# Editing a minibinder against a histidine phosphatase family protein

The target is a histidine phosphatase family protein from Chloroflexota, or possibly one domain of it.

Target sequence: MKYISIWRHAKAERPETYANDYDRPLTERGQRDAQRMSAILTRLDPAIDLIVSSPAARTAQTTQALVAQLARPIDPQWHAAAYLAAADTLLDMLKALPDDVAHVVLVGHNPGMEELVSGLCGATPEDVFVRMPTAALAHVTVDASHWSMVRWGAGQLRLLLTPKILR

Starting binder: GDVAEAYRRLYVKAMRAAERIAREEGLSIEEASRLMNAVHRAMRILGKKLRKKYGDEFLERYKKYDKLIDDLDDDD

Backbone model:
């Protein structure tokens, strides 16, 4: 059984105030929402083995809110390829994971996050059926012994939460 | 109006109603998640029908409205 926590970055500052999209940080609300959602992630079973994140400021800050709450430290893997990645790129990243990883947290951007969840859980990535606002968390299981066997349609959606549920 | 815009706004309204109920009725995380899953399944059925009727243009317009409606998600 493989466990995938698909997590969209929390609310970021508006793009008008930043010359580079890459550098846009979380808002104050976004920081609080990342902290709230992190509390859920730390309670999931099995425990998180690996964190894979886009290195953009908004995804890094979202990821670091989780890292700050882990009882056992995990150094995130920062992947430039995850920045604004398409769902196919994200799936390829999952398929390349070491098989001793049971539970990965993947922190990234829409539309890739929504399309990844939609594709894994019973549709093609182009059939968007999941709404993931900022900071939304989708926890997906795949009945596979190897990450290389993960494919579109193989997942089951176990948990879908938004930060508004927790406020 | 544009049917893709109407679909996206309905999706946001349905999710907001579910979030409000979960919070106000004190649903557990598991109950709230089941409610959210039920909403997106219902919207998926409708979305598939609309995509069959209007083709890939529907999906492209849906994605454009995602950015606009996501920014409007802060009302209330």
């Amino acid at each position: 059984m493989k466990y995938i926590s698909i997590w969209r970055h929390a609310k970021a500052e508006r793009p008008e105030t930043y010359a580079n999209d890459y550098d846009r940080p979380l808002t104050e609300r976004g920081q609080r929402d990342a902290q709230r959602m992190s509390a859920i992630l730390t309670r999931l079973d099995p425990a998180i083995d690996l964190i894979v994140s886009s290195p953009a400021a908004r995804t890094a800050q979202t990821t670091q809110a989780l890292v700050a709450q882990l009882a056992r430290p995990i150094d995130p893997q920062w992947h430039a390829a995850a920045y604004l990645a398409a769902a196919d790129t994200l799936l390829d990243m999952l398929k390349a994971l070491p098989d001793d990883v049971a539970h990965v947290v993947l922190v990234g951007h829409n539309p890739g996050m929504e399309e990844l969840v939609s594709g894994l859980c019973g549709a093609t990535p182009e059939d968007v059926f999941v709404r993931m606002p900022t900071a939304a968390l989708a926890h997906v299981t795949v009945d596979a012994s190897h990450w290389s066997m993960v494919r579109w349609g193989a997942g089951q959606l176990r948990l879908l939460l938004t930060p508004k549920i927790l406020r | 109006g544009d049917v893709a815009e109407a679909y996206r706004r309905l999706y946001v309204k349905a999710m907001r109603a579910a979030e409000r109920i979960a919070r106000e009725e004190g649903l557990s995380i598991e109950e709230a998640s089941r409610l959210m899953n039920a909403v997106h399944r219902a919207m998926r059925i409708l979305g598939k029908k609309l995509r069959k009727k209007y083709g890939d243009e529907f999906l492209e317009r849906y994605k454009k409205y995602d950015k606009l409606i996501d920014d409007l998600d802060d009302d209330d």

All structures and binding changes described here are computed predictions, not measurements.

Mutant 1. D66K is predicted to boost binding greatly over the starting design. On the binder's third helix, D66 sits close to the target's E114, placing two negative charges side by side. Lysine forms a salt bridge with that same glutamate, and trading repulsion for attraction is the likely source of the gain. Binder K48 also comes to rest against target F129. This mutant becomes the running best.

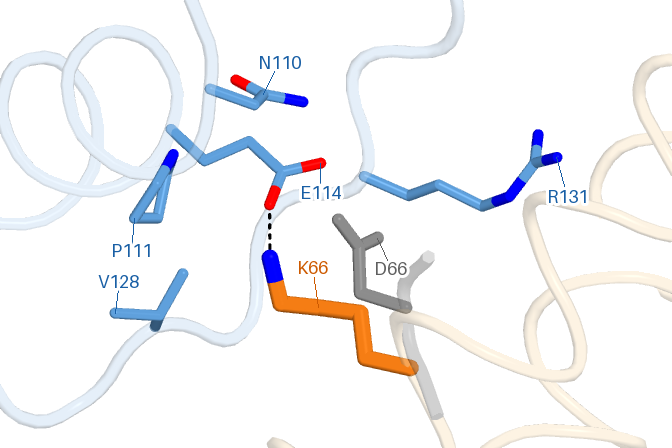
D66K near target E114, V128 and R131, with the old side chain in gray, the new one in orange and target residues in blue. These views use one predicted model apiece and draw its polar contacts as dashes; the text counts only contacts that most of the models share.

Mutant 2. E19Q sharply diminishes predicted binding. In the running best, E19 on the first helix hydrogen-bonds to target T162 and lies against target K164 and I165. Glutamine has nearly the same shape but no charge, which suggests that a negative charge beside K164 matters. The mutant cannot be placed reliably on the target, so its contacts are unknown, and E19 stays.

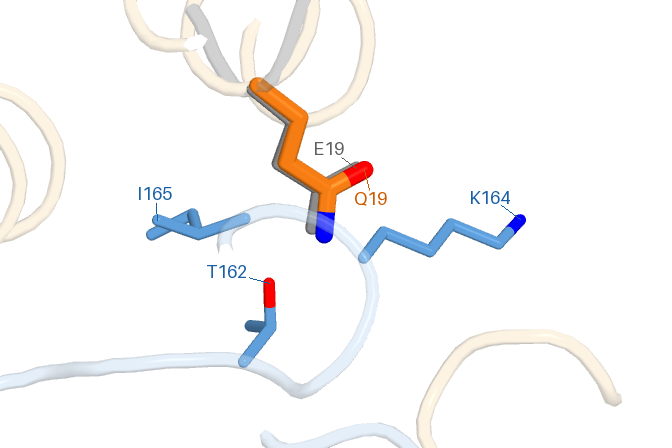
E19Q laid onto the earlier design's pose, beside target T162, K164 and I165.

Mutant 3. With R44T, the prediction is a large boost in binding. Arginine at this second-helix position touches target F129 and hydrogen-bonds to the backbone of target C121. Threonine keeps the F129 contact and bonds to that residue's backbone instead, while binder R8 and D70 gain hydrogen bonds to target V130 and R131, respectively. Removing the bulky arginine may let the binder settle better around this target loop. R44T joins D66K in the running best.

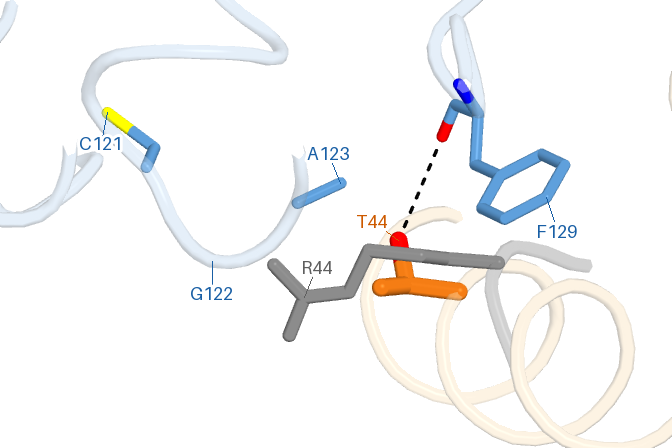
R44T with target C121, G122, A123 and F129.

Mutant 4. E19K/S33G/D75T is expected to diminish binding severely. The edits reverse the binder's charge beside target K164, remove a serine side chain that rests on target L159, and alter a tail residue that only grazes target K11 and R14. No dependable arrangement of the complex emerges. The charge reversal is a plausible culprit, given mutant 2, but the three effects cannot be separated, and none of the edits is kept.

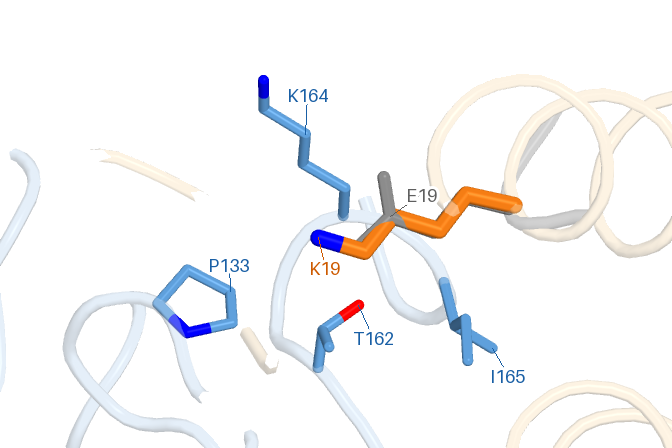
E19K laid onto the earlier design's pose, with target P133, T162, K164 and I165.

Mutant 5. S33F greatly diminishes computed binding. The small serine on the second helix fits against target L159 and hydrogen-bonds to the backbone of L160 in the same strand. A phenylalanine side chain cannot make such a bond and probably needs more room than the site offers, although the mutant's placement is too uncertain to show a clash. Serine is retained.

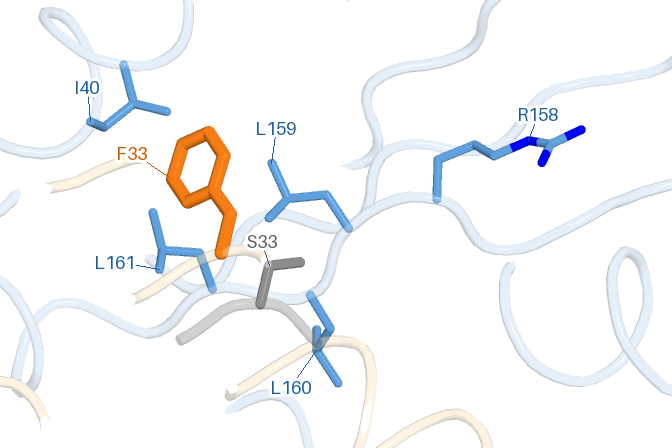
S33F beside target I40 and the strand from R158 to L161.

Mutant 6. Predicted binding is much diminished by E19L. Leucine still lies against target K164 and I165, but the hydrogen bond to target T162 disappears, and binder R8 and M15 lose their packing against target R131. Nonpolar contact alone seems a poor substitute for a carboxylate that can both accept a hydrogen bond and complement a nearby lysine. The running best keeps E19.

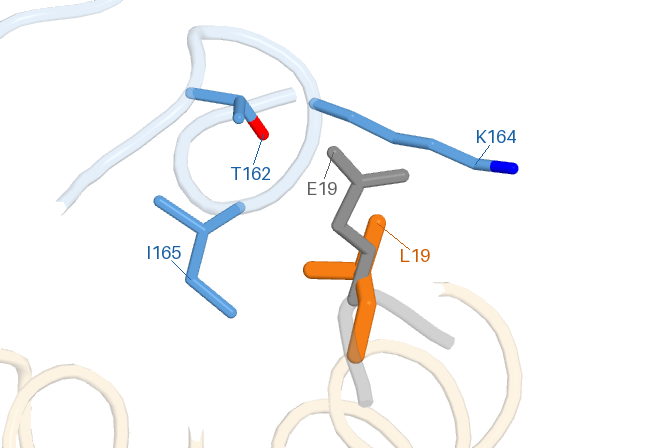
E19L with target T162, K164 and I165.

Mutant 7. D73S is predicted to diminish binding. D73, near the end of the third helix, rests against target R131 and forms a salt bridge with it. The short, neutral serine hardly reaches that arginine, and binder D70 loses its packing and backbone hydrogen bond there too. An acid at position 73 appears to help hold this end of the helix against the target, and the edit is dropped.

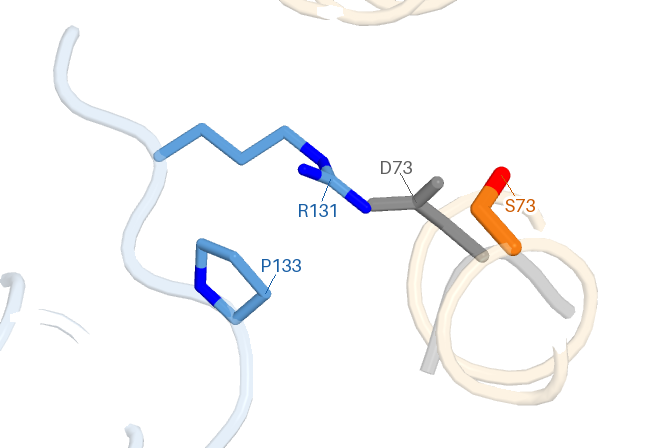
D73S near target R131 and P133.

Mutant 8. R8Y/M36L/N37I brings a predicted boost in binding. On the first helix, tyrosine gives up arginine's salt bridge to target E114, but replaces a like-charge encounter with target R131 by a hydrogen bond. On the second helix, L36 keeps methionine's contacts with target L160 and I165 and adds L161. I37 trades asparagine's hydrogen bond to the backbone of target R158 for broader packing across target L157, L159 and L160. Branched nonpolar side chains plausibly suit this leucine-rich strand, though no single edit can take the credit. All three enter the running best.

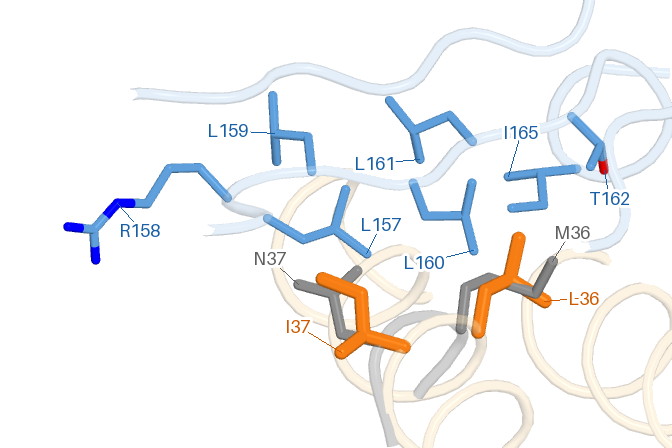
N37I and M36L along target L157 to T162, with I165.

Mutant 9. T44K leaves predicted binding about the same. Lysine leans on target F129, as threonine does in the running best, where its earlier backbone hydrogen bond is no longer seen. Since a positive residue is tolerated here, the drawback of the original arginine may have been its large head group more than its charge. T44 stays.

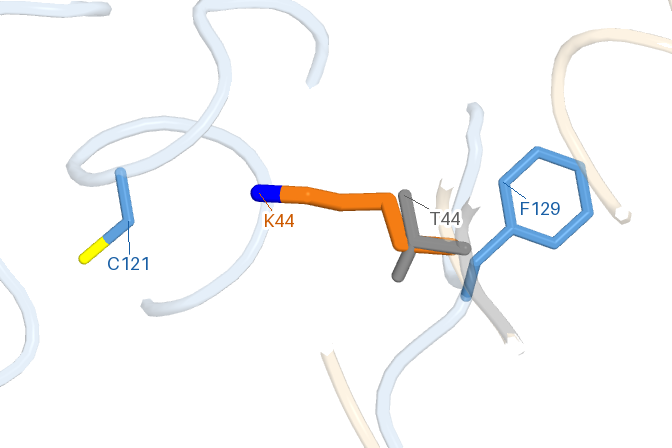
T44K beside target C121 and F129.

Mutant 10. L36M/I37N/K66D, which restores three starting residues, is predicted to diminish binding greatly. M36 holds on to target I165 but loses L160 and L161, and N37 scarcely meets the target strand. D66 finds a salt bridge with target R131, yet once again faces the like charge of target E114. Thinner packing and renewed repulsion could both contribute, in agreement with mutants 1 and 8. The running best is unchanged.

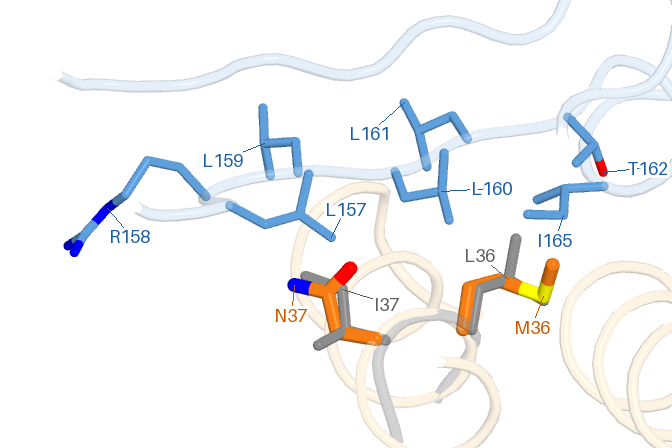
I37N and L36M with target L157 to T162 and I165.

Mutant 11. Y7V makes little difference to computed binding. The first-helix tyrosine touches target F129, whereas valine has no lasting contact with the target. Binder Y62 also loses its contacts with target V128. Several other binder side chains surround F129, which may be why this ring can be spared. The edit is not carried forward.

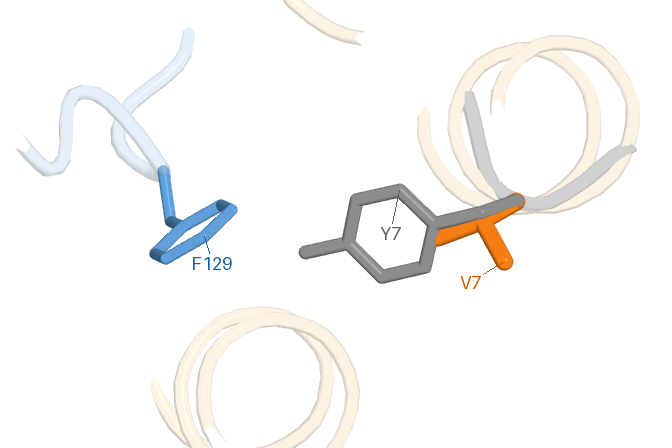
Y7V next to target F129.

Mutant 12. L36R diminishes modelled binding. Leucine nestles among target L160, L161 and I165. Arginine keeps the packing against I165 and hydrogen-bonds to the L160 backbone, but no longer packs against either leucine. Farther away, binder F58 and L59 lose touch with target F129. The new bond apparently does not repay the cost of putting a charge in this nonpolar patch, and L36 remains.

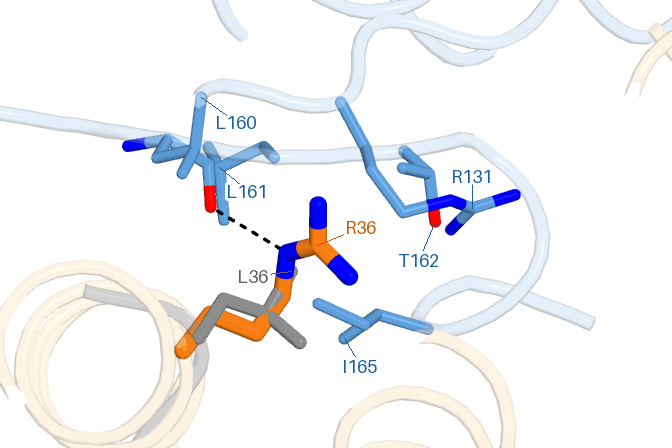
L36R among target R131, L160, L161, T162 and I165.

Mutant 13. For Y11F, binding is predicted to hold steady. Removing the hydroxyl costs this first-helix residue its hydrogen bond to the backbone of target F129. The ring still lies against target F129 and R131 and now touches V130 as well. Either the hydroxyl contributes little or the adjusted contacts make up for it. The running best keeps Y11.

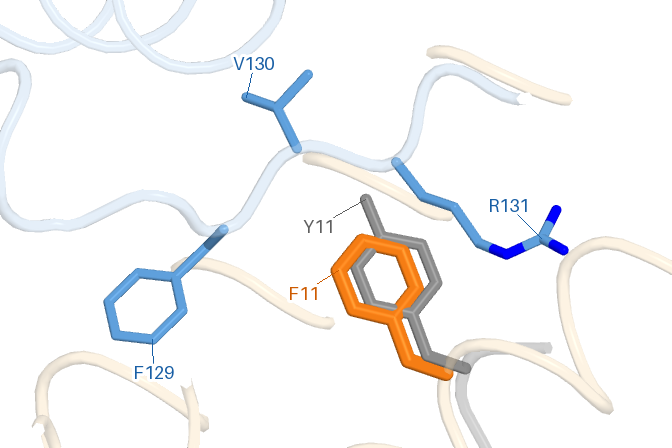
Y11F against target F129, V130 and R131.

Mutant 14. L36G/I37N/D74N strongly diminishes predicted binding. Glycine loses all of leucine's packing and may also loosen the second helix. N37 hydrogen-bonds to the backbone of target R158 and L160 in place of isoleucine's nonpolar contacts, while N74 loses the backbone hydrogen bond that D74 makes with target K11. Uncovering the target's leucine-rich strand is a likely cause, though the edits are not tested separately. All three are discarded.

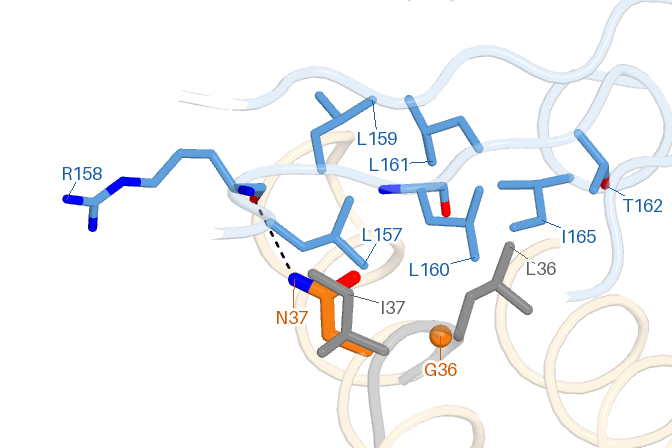
I37N and L36G beside target L157 to T162 and I165.

Mutant 15. T44D has no appreciable effect on predicted binding. Aspartate sits against target F129 just as threonine does. Neutral, positive and negative side chains have now fared alike at binder position 44, which supports the inference that charge matters little there. Threonine stays in the running best.

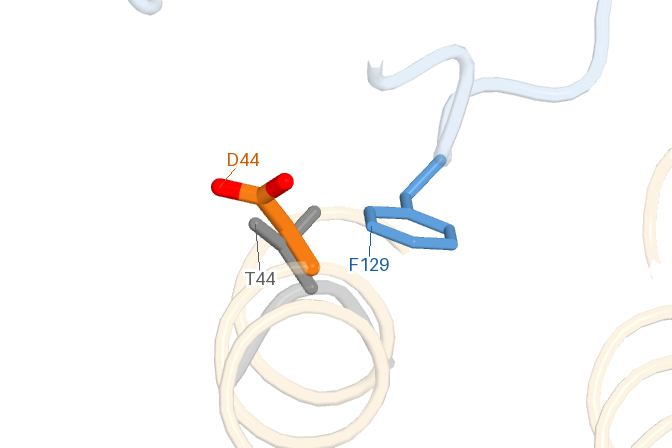
T44D with target F129.

Mutant 16. After D71A, computed binding is essentially unchanged. D71 on the third helix only brushes target R14, and alanine makes no stable target contact. The contrast with D73S suggests that an acid in this stretch of the binder is useful when it actually reaches a positive partner. The edit is not adopted.

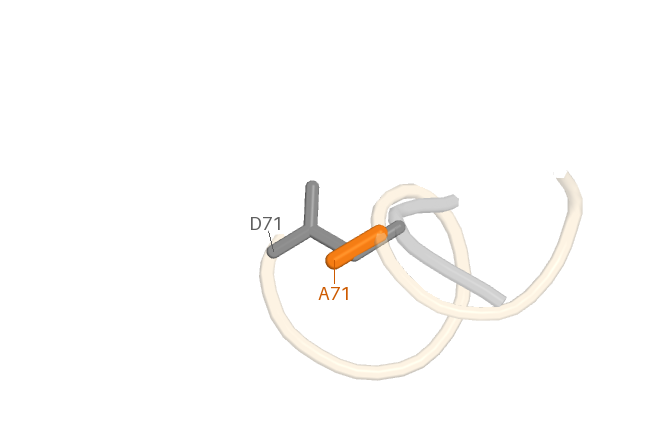
D71A, with no target residue close enough to be drawn.

Mutant 17. I37V is expected to bind about as well as the running best. The smaller valine retains contact with target L157 but loses L159 and L160, while binder H40 picks up a contact with target L157. A branched nonpolar residue seems to serve here even without isoleucine's full reach. I37 is kept.

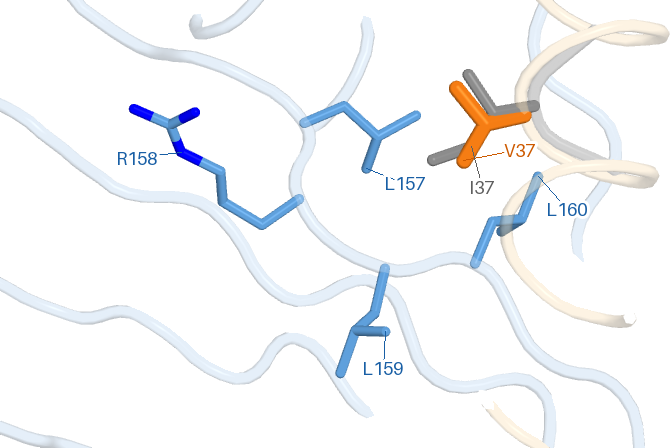
I37V along target L157, R158, L159 and L160.

Mutant 18. E19Q/R51A/K66D is predicted to diminish binding. Q19 preserves the hydrogen bond to target T162 but carries no charge beside target K164. A51, on the second helix, loses the salt bridge to target D127, and D66 pairs with target R131 while facing the like charge of target E114. The binder shifts on the target, and its Y8 loses contact with target R131. The loss is milder than for E19Q alone in an earlier background, a difference the contacts do not clearly explain. None of these edits is kept.

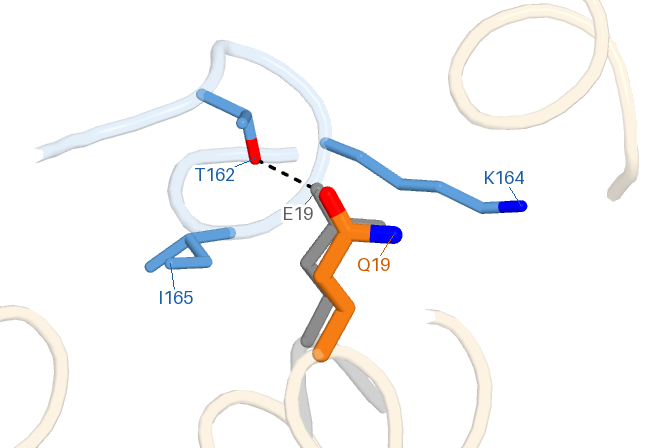
E19Q near target T162, K164 and I165.

The best design overall is mutant 8, which carries R8Y/M36L/N37I/R44T/D66K and is predicted to bind far better than the start, with a confidently modelled interface.

Final binder: GDVAEAYYRLYVKAMRAAERIAREEGLSIEEASRLLIAVHRAMTILGKKLRKKYGDEFLERYKKYKKLIDDLDDDD

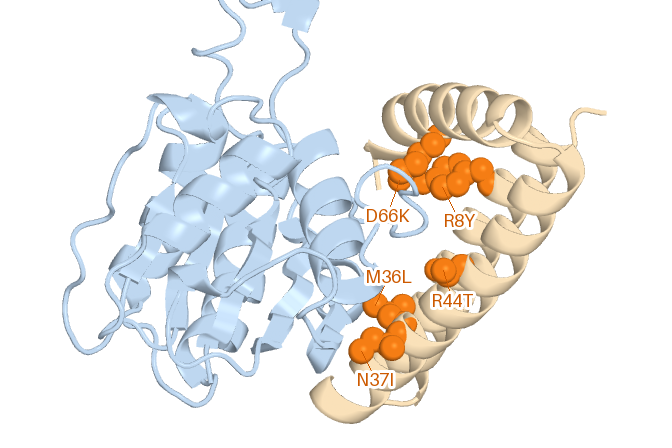
The whole final complex, with the target in pale blue, the binder in pale orange and side chains that differ from the start as orange spheres.

For this target, the predictions favor a binder that matches charges locally: lysine at position 66 opposite target E114, aspartate at 73 against target R131, and glutamate at 19 beside target T162 and K164. Along the target's leucine-rich strand, they favor a small serine at binder position 33, leucine at 36, and isoleucine or valine at 37. Against the target loop from F129 to R131, tyrosine and phenylalanine serve about equally at binder position 11. Tyrosine at 8 also fits there, though it is tested only alongside other edits.

The predictions leave some freedom at binder positions 7 and 71, and accept threonine, lysine or aspartate at 44. They argue against an acid at 66, loss of the acid at 19 or 73, a large ring at 33, and arginine at 36 or 44. On the evidence of combined edits, they also disfavor stripping the nonpolar packing from positions 36 and 37.